# Side-chain replacements in an antibody Fv against a bacterial response regulator

A surface that mixes arginines with proline, valine and leucine poses an awkward chemical problem. A binder must displace water from the nonpolar side chains while compensating any charged or polar groups it buries beside them. The site considered here, a set of helices and loops on a bacterial response regulator, is such a surface.

The target sequence is: MAMPLLVSVVDDDESVRESLPDLLKEFGFAVQAFSSAKEFLASGDVDSTRCLILDIAMPGMSGPDLQRELVQRGQPIPIIFITAHGDVTDRPRLIRLGAVECLFKPFSEAALLKALNAALLGR

The starting Fv is: VH: QVQLQESGAGLVKPSETLSLTCGVAGGSSNIPIYSWIRQPPGKGLEWIGEIFSSGMTLYNPSLKSRVTISVDTSKSQFSLKLSSVTAADTAVYYCARYDINVYRGEKNTYWGQGTLVTVSS VL: DIQMTQSPSILSASVGDRVTITCRASQSVDQYVAWYQQKPGKAPTLVIYDASRLASGVPSRFSGTESGTEFTLTISSLQPDDFATYYCQQLFDAPLTFGQGTKLEIK

Predicted complex (target, then binder):
Amino acid sequence: MAMPLLVSVVDDDESVRESLPDLLKEFGFAVQAFSSAKEFLASGDVDSTRCLILDIAMPGMSGPDLQRELVQRGQPIPIIFITAHGDVTDRPRLIRLGAVECLFKPFSEAALLKALNAALLGR
Amino acid sequence: QVQLQESGAGLVKPSETLSLTCGVAGGSSNIPIYSWIRQPPGKGLEWIGEIFSSGMTLYNPSLKSRVTISVDTSKSQFSLKLSSVTAADTAVYYCARYDINVYRGEKNTYWGQGTLVTVSS
Amino acid sequence: DIQMTQSPSILSASVGDRVTITCRASQSVDQYVAWYQQKPGKAPTLVIYDASRLASGVPSRFSGTESGTEFTLTISSLQPDDFATYYCQQLFDAPLTFGQGTKLEIK
């Protein structure tokens, strides 16, 4: 029996942490959710995470800060950023930093699944 | 390994459109960002613009009304059109690809060899 | 537009020297800075990405650092193959501007 791939969700918004894991489980993933970048980094799940869904604007360590930290540690993970911010100015910058995609909340299930497939098919 | 090669006319008359194509060999499933950069003889590098895999384009504001960058994935090519050229547009034109490996966190930038385009009557 | 002010314009040095080239951004660009080496008649090649990360195949004598808006490329022991023109580029916001270049000449 093959274990489902782990998708980790990091977002300080409780509504995201309550709803997004259920959707990801319907897609067939194992899911862990974290309220902060530091909580994720302190977890035992960093090395097992196959894709990271990551909020951009969080108190303390931001989504982009977490991405940089993971690269510096030699633990790069494919990242899909999510944001409530509607302007595209951050998207080119985040893609250049190495993000798979940046999705604006609210995003469709189809857009999320497309991004997840892109993050995981290059393995 | 990604290889890039520019092609197009090396001589363009003033007021006409400069048109270049960049052939891409060895393309991967990594996230590519394609760009054009130019270098007037004996001078520095000037970024012209870029196109993302999504089709999104960003252009240098100094050129934006005259620039079109497009990609043809079926031919593994991307292109530059620069309209209404003057002598100031004489430069070596480079195509480039930013290659991002999301699994290793590594990046590379591949450049073509460059092609001189002279704007002269 | 973000300006990248590169210094010096020309640097003369001998084989074995430690050399530094500096690039200052007109505003914060975080780590979004790359360094390129360009030899006469050739296209640029990537040396450093993300301010301090060494590009694949680049010798370890090259290094990059950042401090605020100041970015530095260092060659710890200059080799004959290293004299070239060096450019920084910011990749924070379009237009993705380059510094004006530093010509590194062997003394």

Numbering is sequential along each chain and follows no antibody scheme. All structures are computed models, and all binding outcomes are predictions drawn from them, not measurements.

In the starting complex, VH E50 forms a salt bridge with target R96, while VH F52, M56 and L58 gather around target P92. CDR-H3 reaches target P78, V100 and the C-terminus, and VL meets target R68, R93, R96 and L97. Each variant is compared with the parent sequence, meaning the best design up to that point.

## VH E50->S / VH V102->N

The predicted effect of VH E50->S / VH V102->N is highly unfavorable for binding. Serine lacks the charge and reach with which glutamate engages target R96, and asparagine puts a polar amide where valine lies against target P78 and V100. Either could be costly, but the variant cannot be placed reliably on the target, so its contacts are unknown.

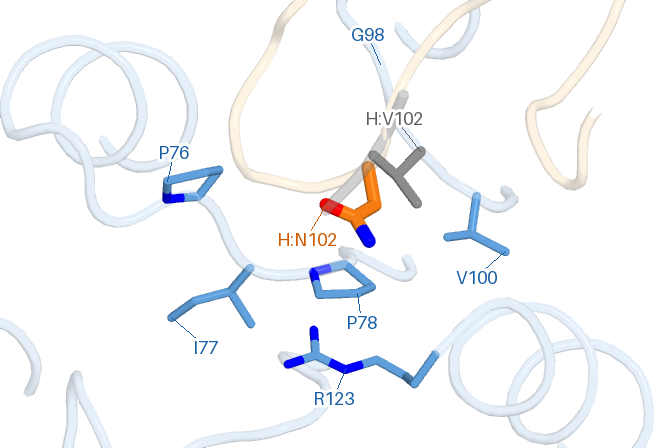
VH V102->N laid onto the parent's pose, with the old side chain in gray, the new in orange, and target P76, I77, P78, G98, V100 and R123 in blue. Throughout, dashed lines are the polar contacts of just the one model drawn; the text follows the consensus of the predictions, so the two can differ.

## VH Y103->V

VH Y103->V weakens predicted affinity for the target. The tyrosine rests against target P78, G122 and R123 and hydrogen bonds to the backbone of A119 and G122, whereas valine only grazes target P76. A short, branched side chain without a hydroxyl apparently cannot hold the target's C-terminus.

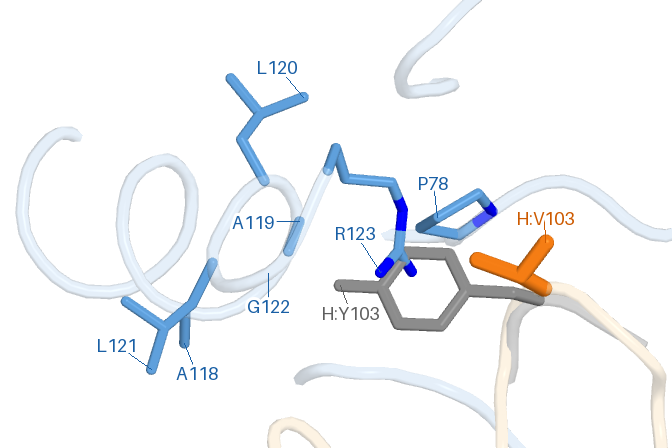
VH Y103->V with target P78 and residues A118 to R123.

## VH V102->N / VL L91->E

For the VH V102->N / VL L91->E variant, the interface is predicted to bind far worse, and no dependable pose emerges. Asparagine again replaces a nonpolar partner of target P78 and V100. VL L91 bonds to target R96 through its backbone, which glutamate could also do, so any penalty there may come from burying a charge. The two effects cannot be separated.

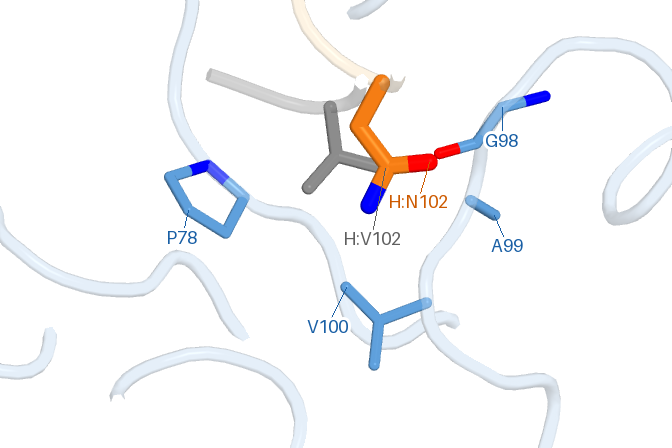
VH V102->N with target P78, G98, A99 and V100.

## VH L58->E / VL Y32->R

VH L58->E / VL Y32->R is expected to render the Fv much less potent at binding than the parent sequence. Charged groups replace a leucine touching target P92 and a tyrosine lying against target R93 and L97. The new geometry is uncertain, but lost nonpolar contact and repulsion between arginines are both plausible causes.

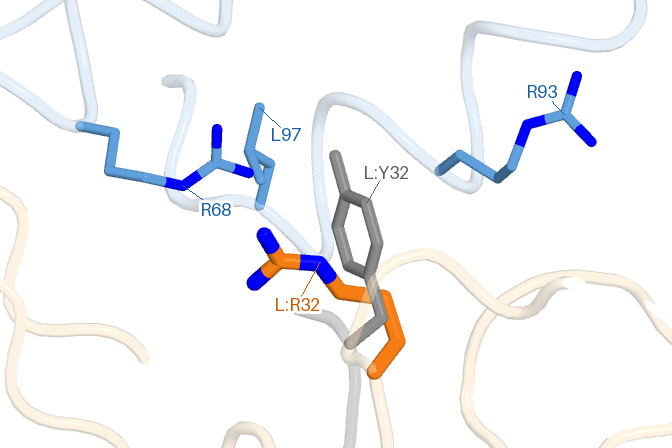
VL Y32->R with target R68, R93 and L97.

## VH F52->M / VH R104->I / VL R53->Q

Following VH F52->M / VH R104->I / VL R53->Q, the Fv is predicted to bind far more weakly. Flexible methionine replaces the flat ring covering target P92 and I95. The two arginines only brush the target, VH R104 at P76 and VL R53 at V71, though that does not rule out a contribution. No trustworthy model of the complex results, and the starting design remains the parent sequence.

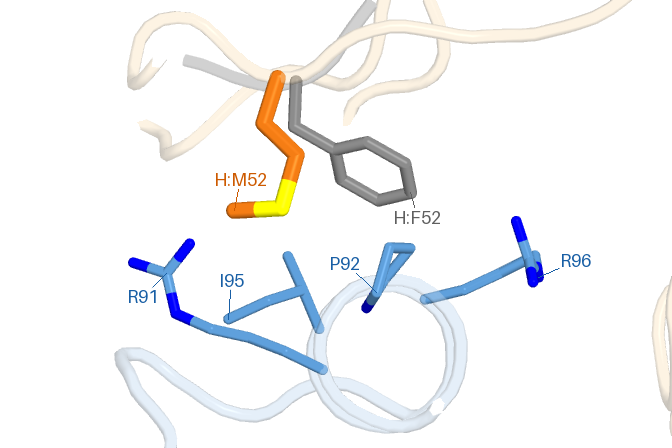
VH F52->M with target R91, P92, I95 and R96.

## VH L58->Q / VH V102->W / VH R104->M

With VH L58->Q / VH V102->W / VH R104->M, computed binding rises relative to the parent sequence. Tryptophan keeps valine's contacts with target P78 and V100, extends to A119 and hydrogen bonds to the backbone of G98. An indole, with its broad face and NH donor, suits a nonpolar patch edged by exposed backbone.

VH Q58 stays against target P92 and adds a hydrogen bond to R96, while VH M104 hardly meets target P76. Elsewhere, VH K107 gains a hydrogen bond to the backbone of target L97. This comparison alone cannot apportion the gain, and all three replacements are carried forward.

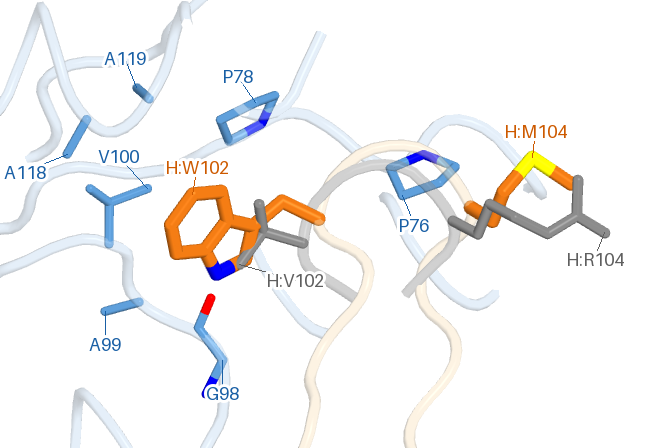
VH V102->W and VH R104->M with target P76, P78, G98, V100, A118 and A119.

## VH M56->I / VH W102->V / VL Q31->I

The modeled effect of VH M56->I / VH W102->V / VL Q31->I is unfavorable for binding. VH I56 retains target R91 but loses P92, and VH V102 merely skims the patch that tryptophan covers. VL I31 gives up glutamine's packing and hydrogen bond with target R68 and finds no lasting partner. VL D30 gains a salt bridge to target R68, but the backbone bond from VL L91 to target R96 disappears. Any of these losses may contribute.

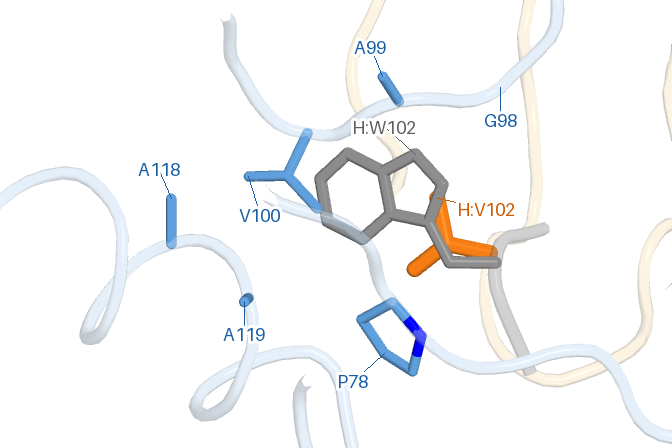
VH W102->V with target P78, G98, A99, V100, A118 and A119.

## VH W102->V

On its own, VH W102->V lowers predicted affinity. Valine still touches target P78 and V100, but the contact with A119 and the hydrogen bond to G98 are gone. This reversion isolates a benefit of tryptophan, probably arising from its reach and its donor group, and the parent sequence keeps it.

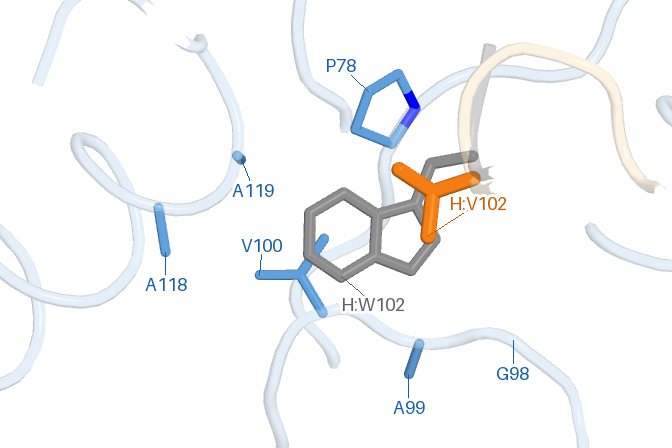
The single replacement VH W102->V with target P78, G98, A99, V100, A118 and A119.

## VH Q58->L / VH M104->R

For the VH Q58->L / VH M104->R variant, the interface is predicted to bind better. Leucine keeps the contact with target P92 and forgoes the hydrogen bond to R96, so that bond appears dispensable. Arginine, like methionine, only grazes target P76. Leucine may be the better match for a proline ring, but the contacts do not establish which replacement helps. Both are carried forward, leaving VH W102 as the only difference from the start.

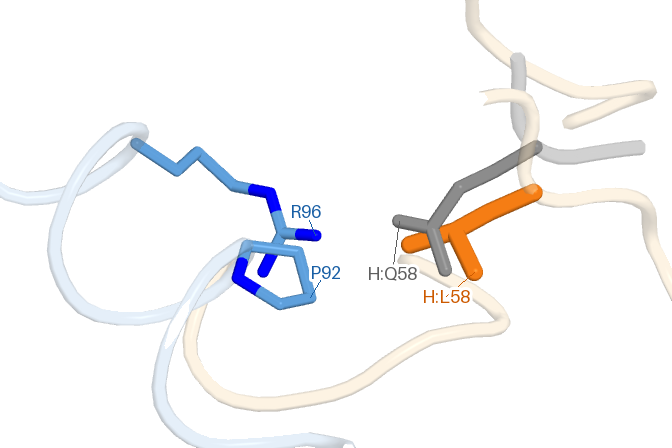
VH Q58->L with target P92 and R96.

## VH S29->T / VH S54->D / VL R53->I

VH S29->T / VH S54->D / VL R53->I is expected to make the Fv a far less potent binder. VH D54 turns a glancing contact with target R91 into a salt bridge, and VH I33 gains contact with target I95. However, VH T29 loses serine's hydrogen bond to the backbone of target G122, and VL I53 loses the packing that arginine makes with target V71 in this parent. These losses, or the cost of desolvating aspartate, may outweigh the new ion pair.

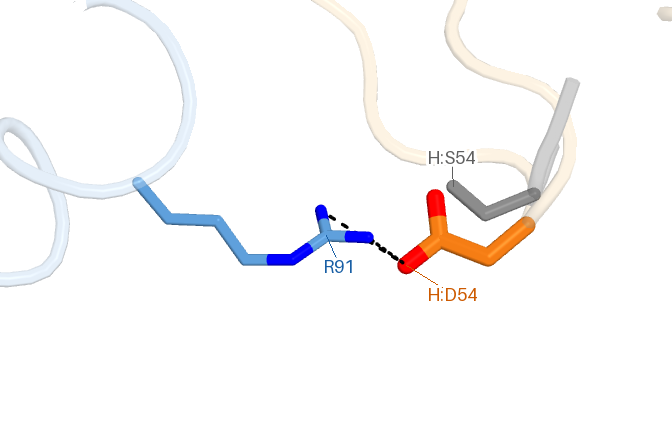
VH S54->D with target R91.

## VH R104->F

Following VH R104->F, predicted binding is much weaker. Both side chains make only marginal contact with target P76, so the contacts do not explain the result. Arginine may influence the conformation or solvation of CDR-H3, an inference compatible with the earlier gain when it replaces methionine.

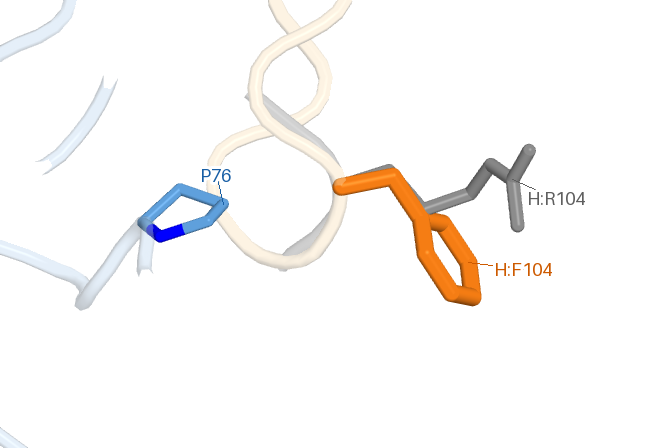
VH R104->F with target P76.

## VH E50->Q

With VH E50->Q, computed binding falls far below that of the parent sequence, and the Fv has no well-defined position on the target. Glutamine preserves the approximate size and shape of glutamate but removes its charge. The result therefore points to the salt bridge with target R96 as an anchor that a neutral amide cannot replace.

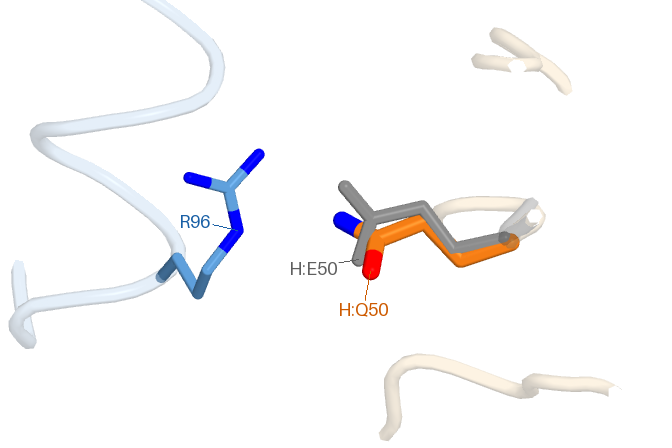
VH E50->Q laid onto the parent's pose, with target R96.

## VH Y103->N / VL Y32->D

The predicted effect of VH Y103->N / VL Y32->D is strongly unfavorable. VH N103 hydrogen bonds to target G122 and R123 but loses tyrosine's contacts with P78 and A119. VL D32 exchanges packing against target L97 for a salt bridge with R68. Target R93 gains VL D30 as a partner but loses its bonds to VL F92 and D93, while VH K107 settles against target L97. The rearranged contacts seem a poor substitute for aromatic packing.

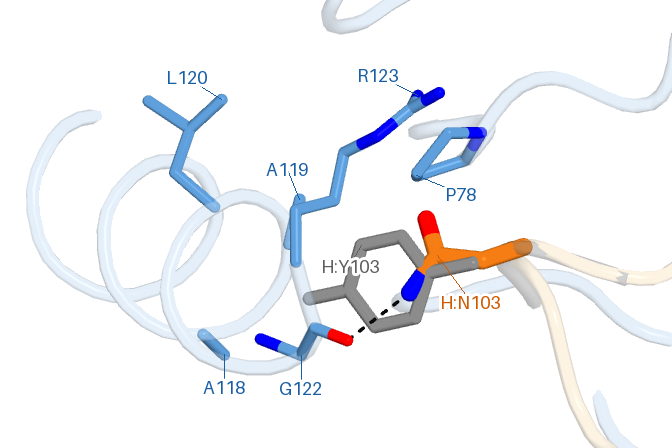
VH Y103->N with target P78, A118, A119, L120, G122 and R123.

## VL Q31->P

VL Q31->P improves predicted affinity. Glutamine lies against target R68 alone, whereas proline also meets V71 and Q72. Nearby, VL D30 gains a hydrogen bond to target Q72, VL D50 reaches target V71, and VL F92 touches target L97. In exchange, target R96 loses its backbone bond with VH Y98 and its contact with VH I100, and target R93 loses its bond to the VL F92 backbone. Proline's rigid ring may hold CDR-L1 in a shape that fits this helix. The variant becomes the parent sequence.

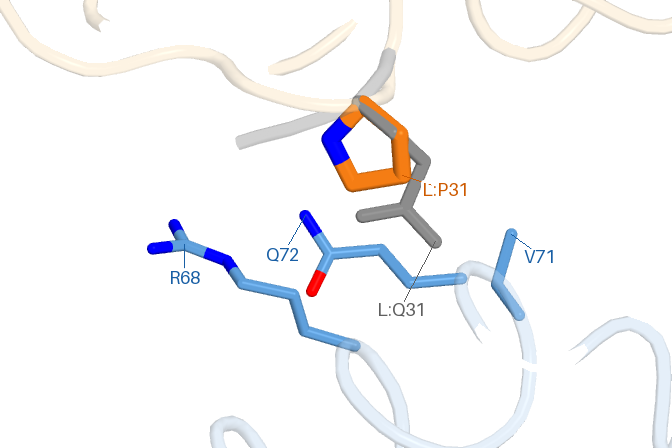
VL Q31->P with target R68, V71 and Q72, the earlier binder being laid onto the new pose.

## VH R104->I / VL L96->E

For the VH R104->I / VL L96->E variant, the interface is predicted to bind worse. VL E96 keeps leucine's contact with target R96 and adds a salt bridge, while VH I104 remains at the fringe of target P76. Since target R96 already pairs with VH E50, another carboxylate may not repay its desolvation. Losing VH R104 could equally be responsible, and neither replacement is kept.

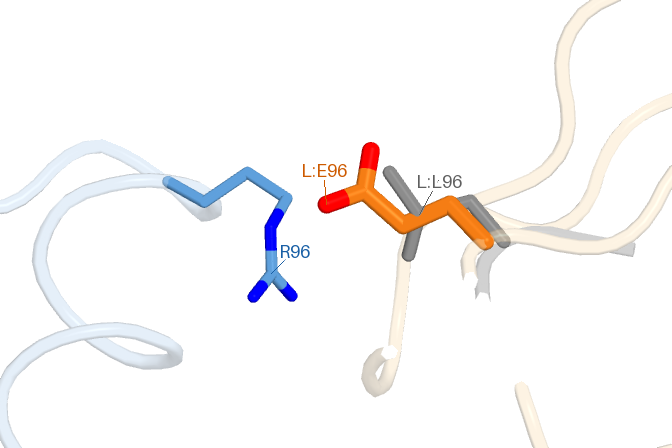
VL L96->E with target R96.

## The design carrying VH V102->W / VL Q31->P

The best design overall differs from the start by VH V102->W / VL Q31->P. It is predicted to bind far better than the starting Fv, and its interface is modeled with confidence.

Its sequence is: VH: QVQLQESGAGLVKPSETLSLTCGVAGGSSNIPIYSWIRQPPGKGLEWIGEIFSSGMTLYNPSLKSRVTISVDTSKSQFSLKLSSVTAADTAVYYCARYDINWYRGEKNTYWGQGTLVTVSS VL: DIQMTQSPSILSASVGDRVTITCRASQSVDPYVAWYQQKPGKAPTLVIYDASRLASGVPSRFSGTESGTEFTLTISSLQPDDFATYYCQQLFDAPLTFGQGTKLEIK

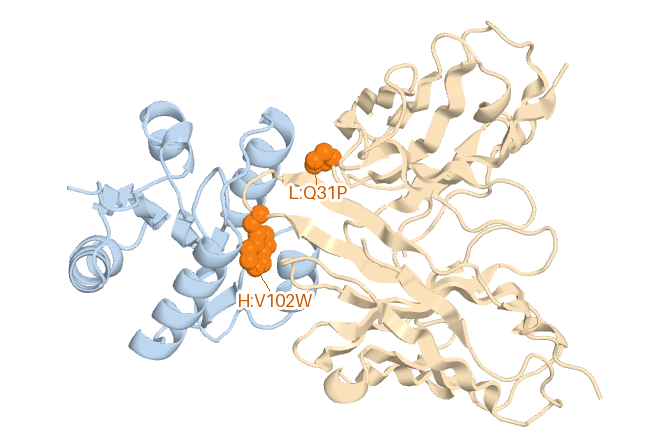
The final complex, with the target in pale blue, the binder in pale orange, and the side chains of VH W102 and VL P31 as orange spheres.

## What the target asks of a binder

The predictions favor an interface organized around target R96, with a carboxylate at VH 50, packing from VH I33, VH Y98 and VL L96, and backbone hydrogen bonds from VL L91 and F92. Around this center they favor rings: tryptophan at VH 102 over target P78 and V100, tyrosine at VH 103 beside the target's C-terminus, and proline at VL 31 against target R68, V71 and Q72. Nonpolar or aromatic side chains at VH 52, VH 58 and VL 32 also appear preferable, although these positions change only in combination with others. Arginine is favored at VH 104 despite its scant contact.

The predictions argue against neutralizing VH E50, shrinking the CDR-H3 aromatics at 102 and 103, or placing phenylalanine at VH 104. Nor do they support adding acids simply because the site is rich in arginine. Every variant that introduces one, always alongside other replacements, is predicted to bind worse, even when a new salt bridge forms.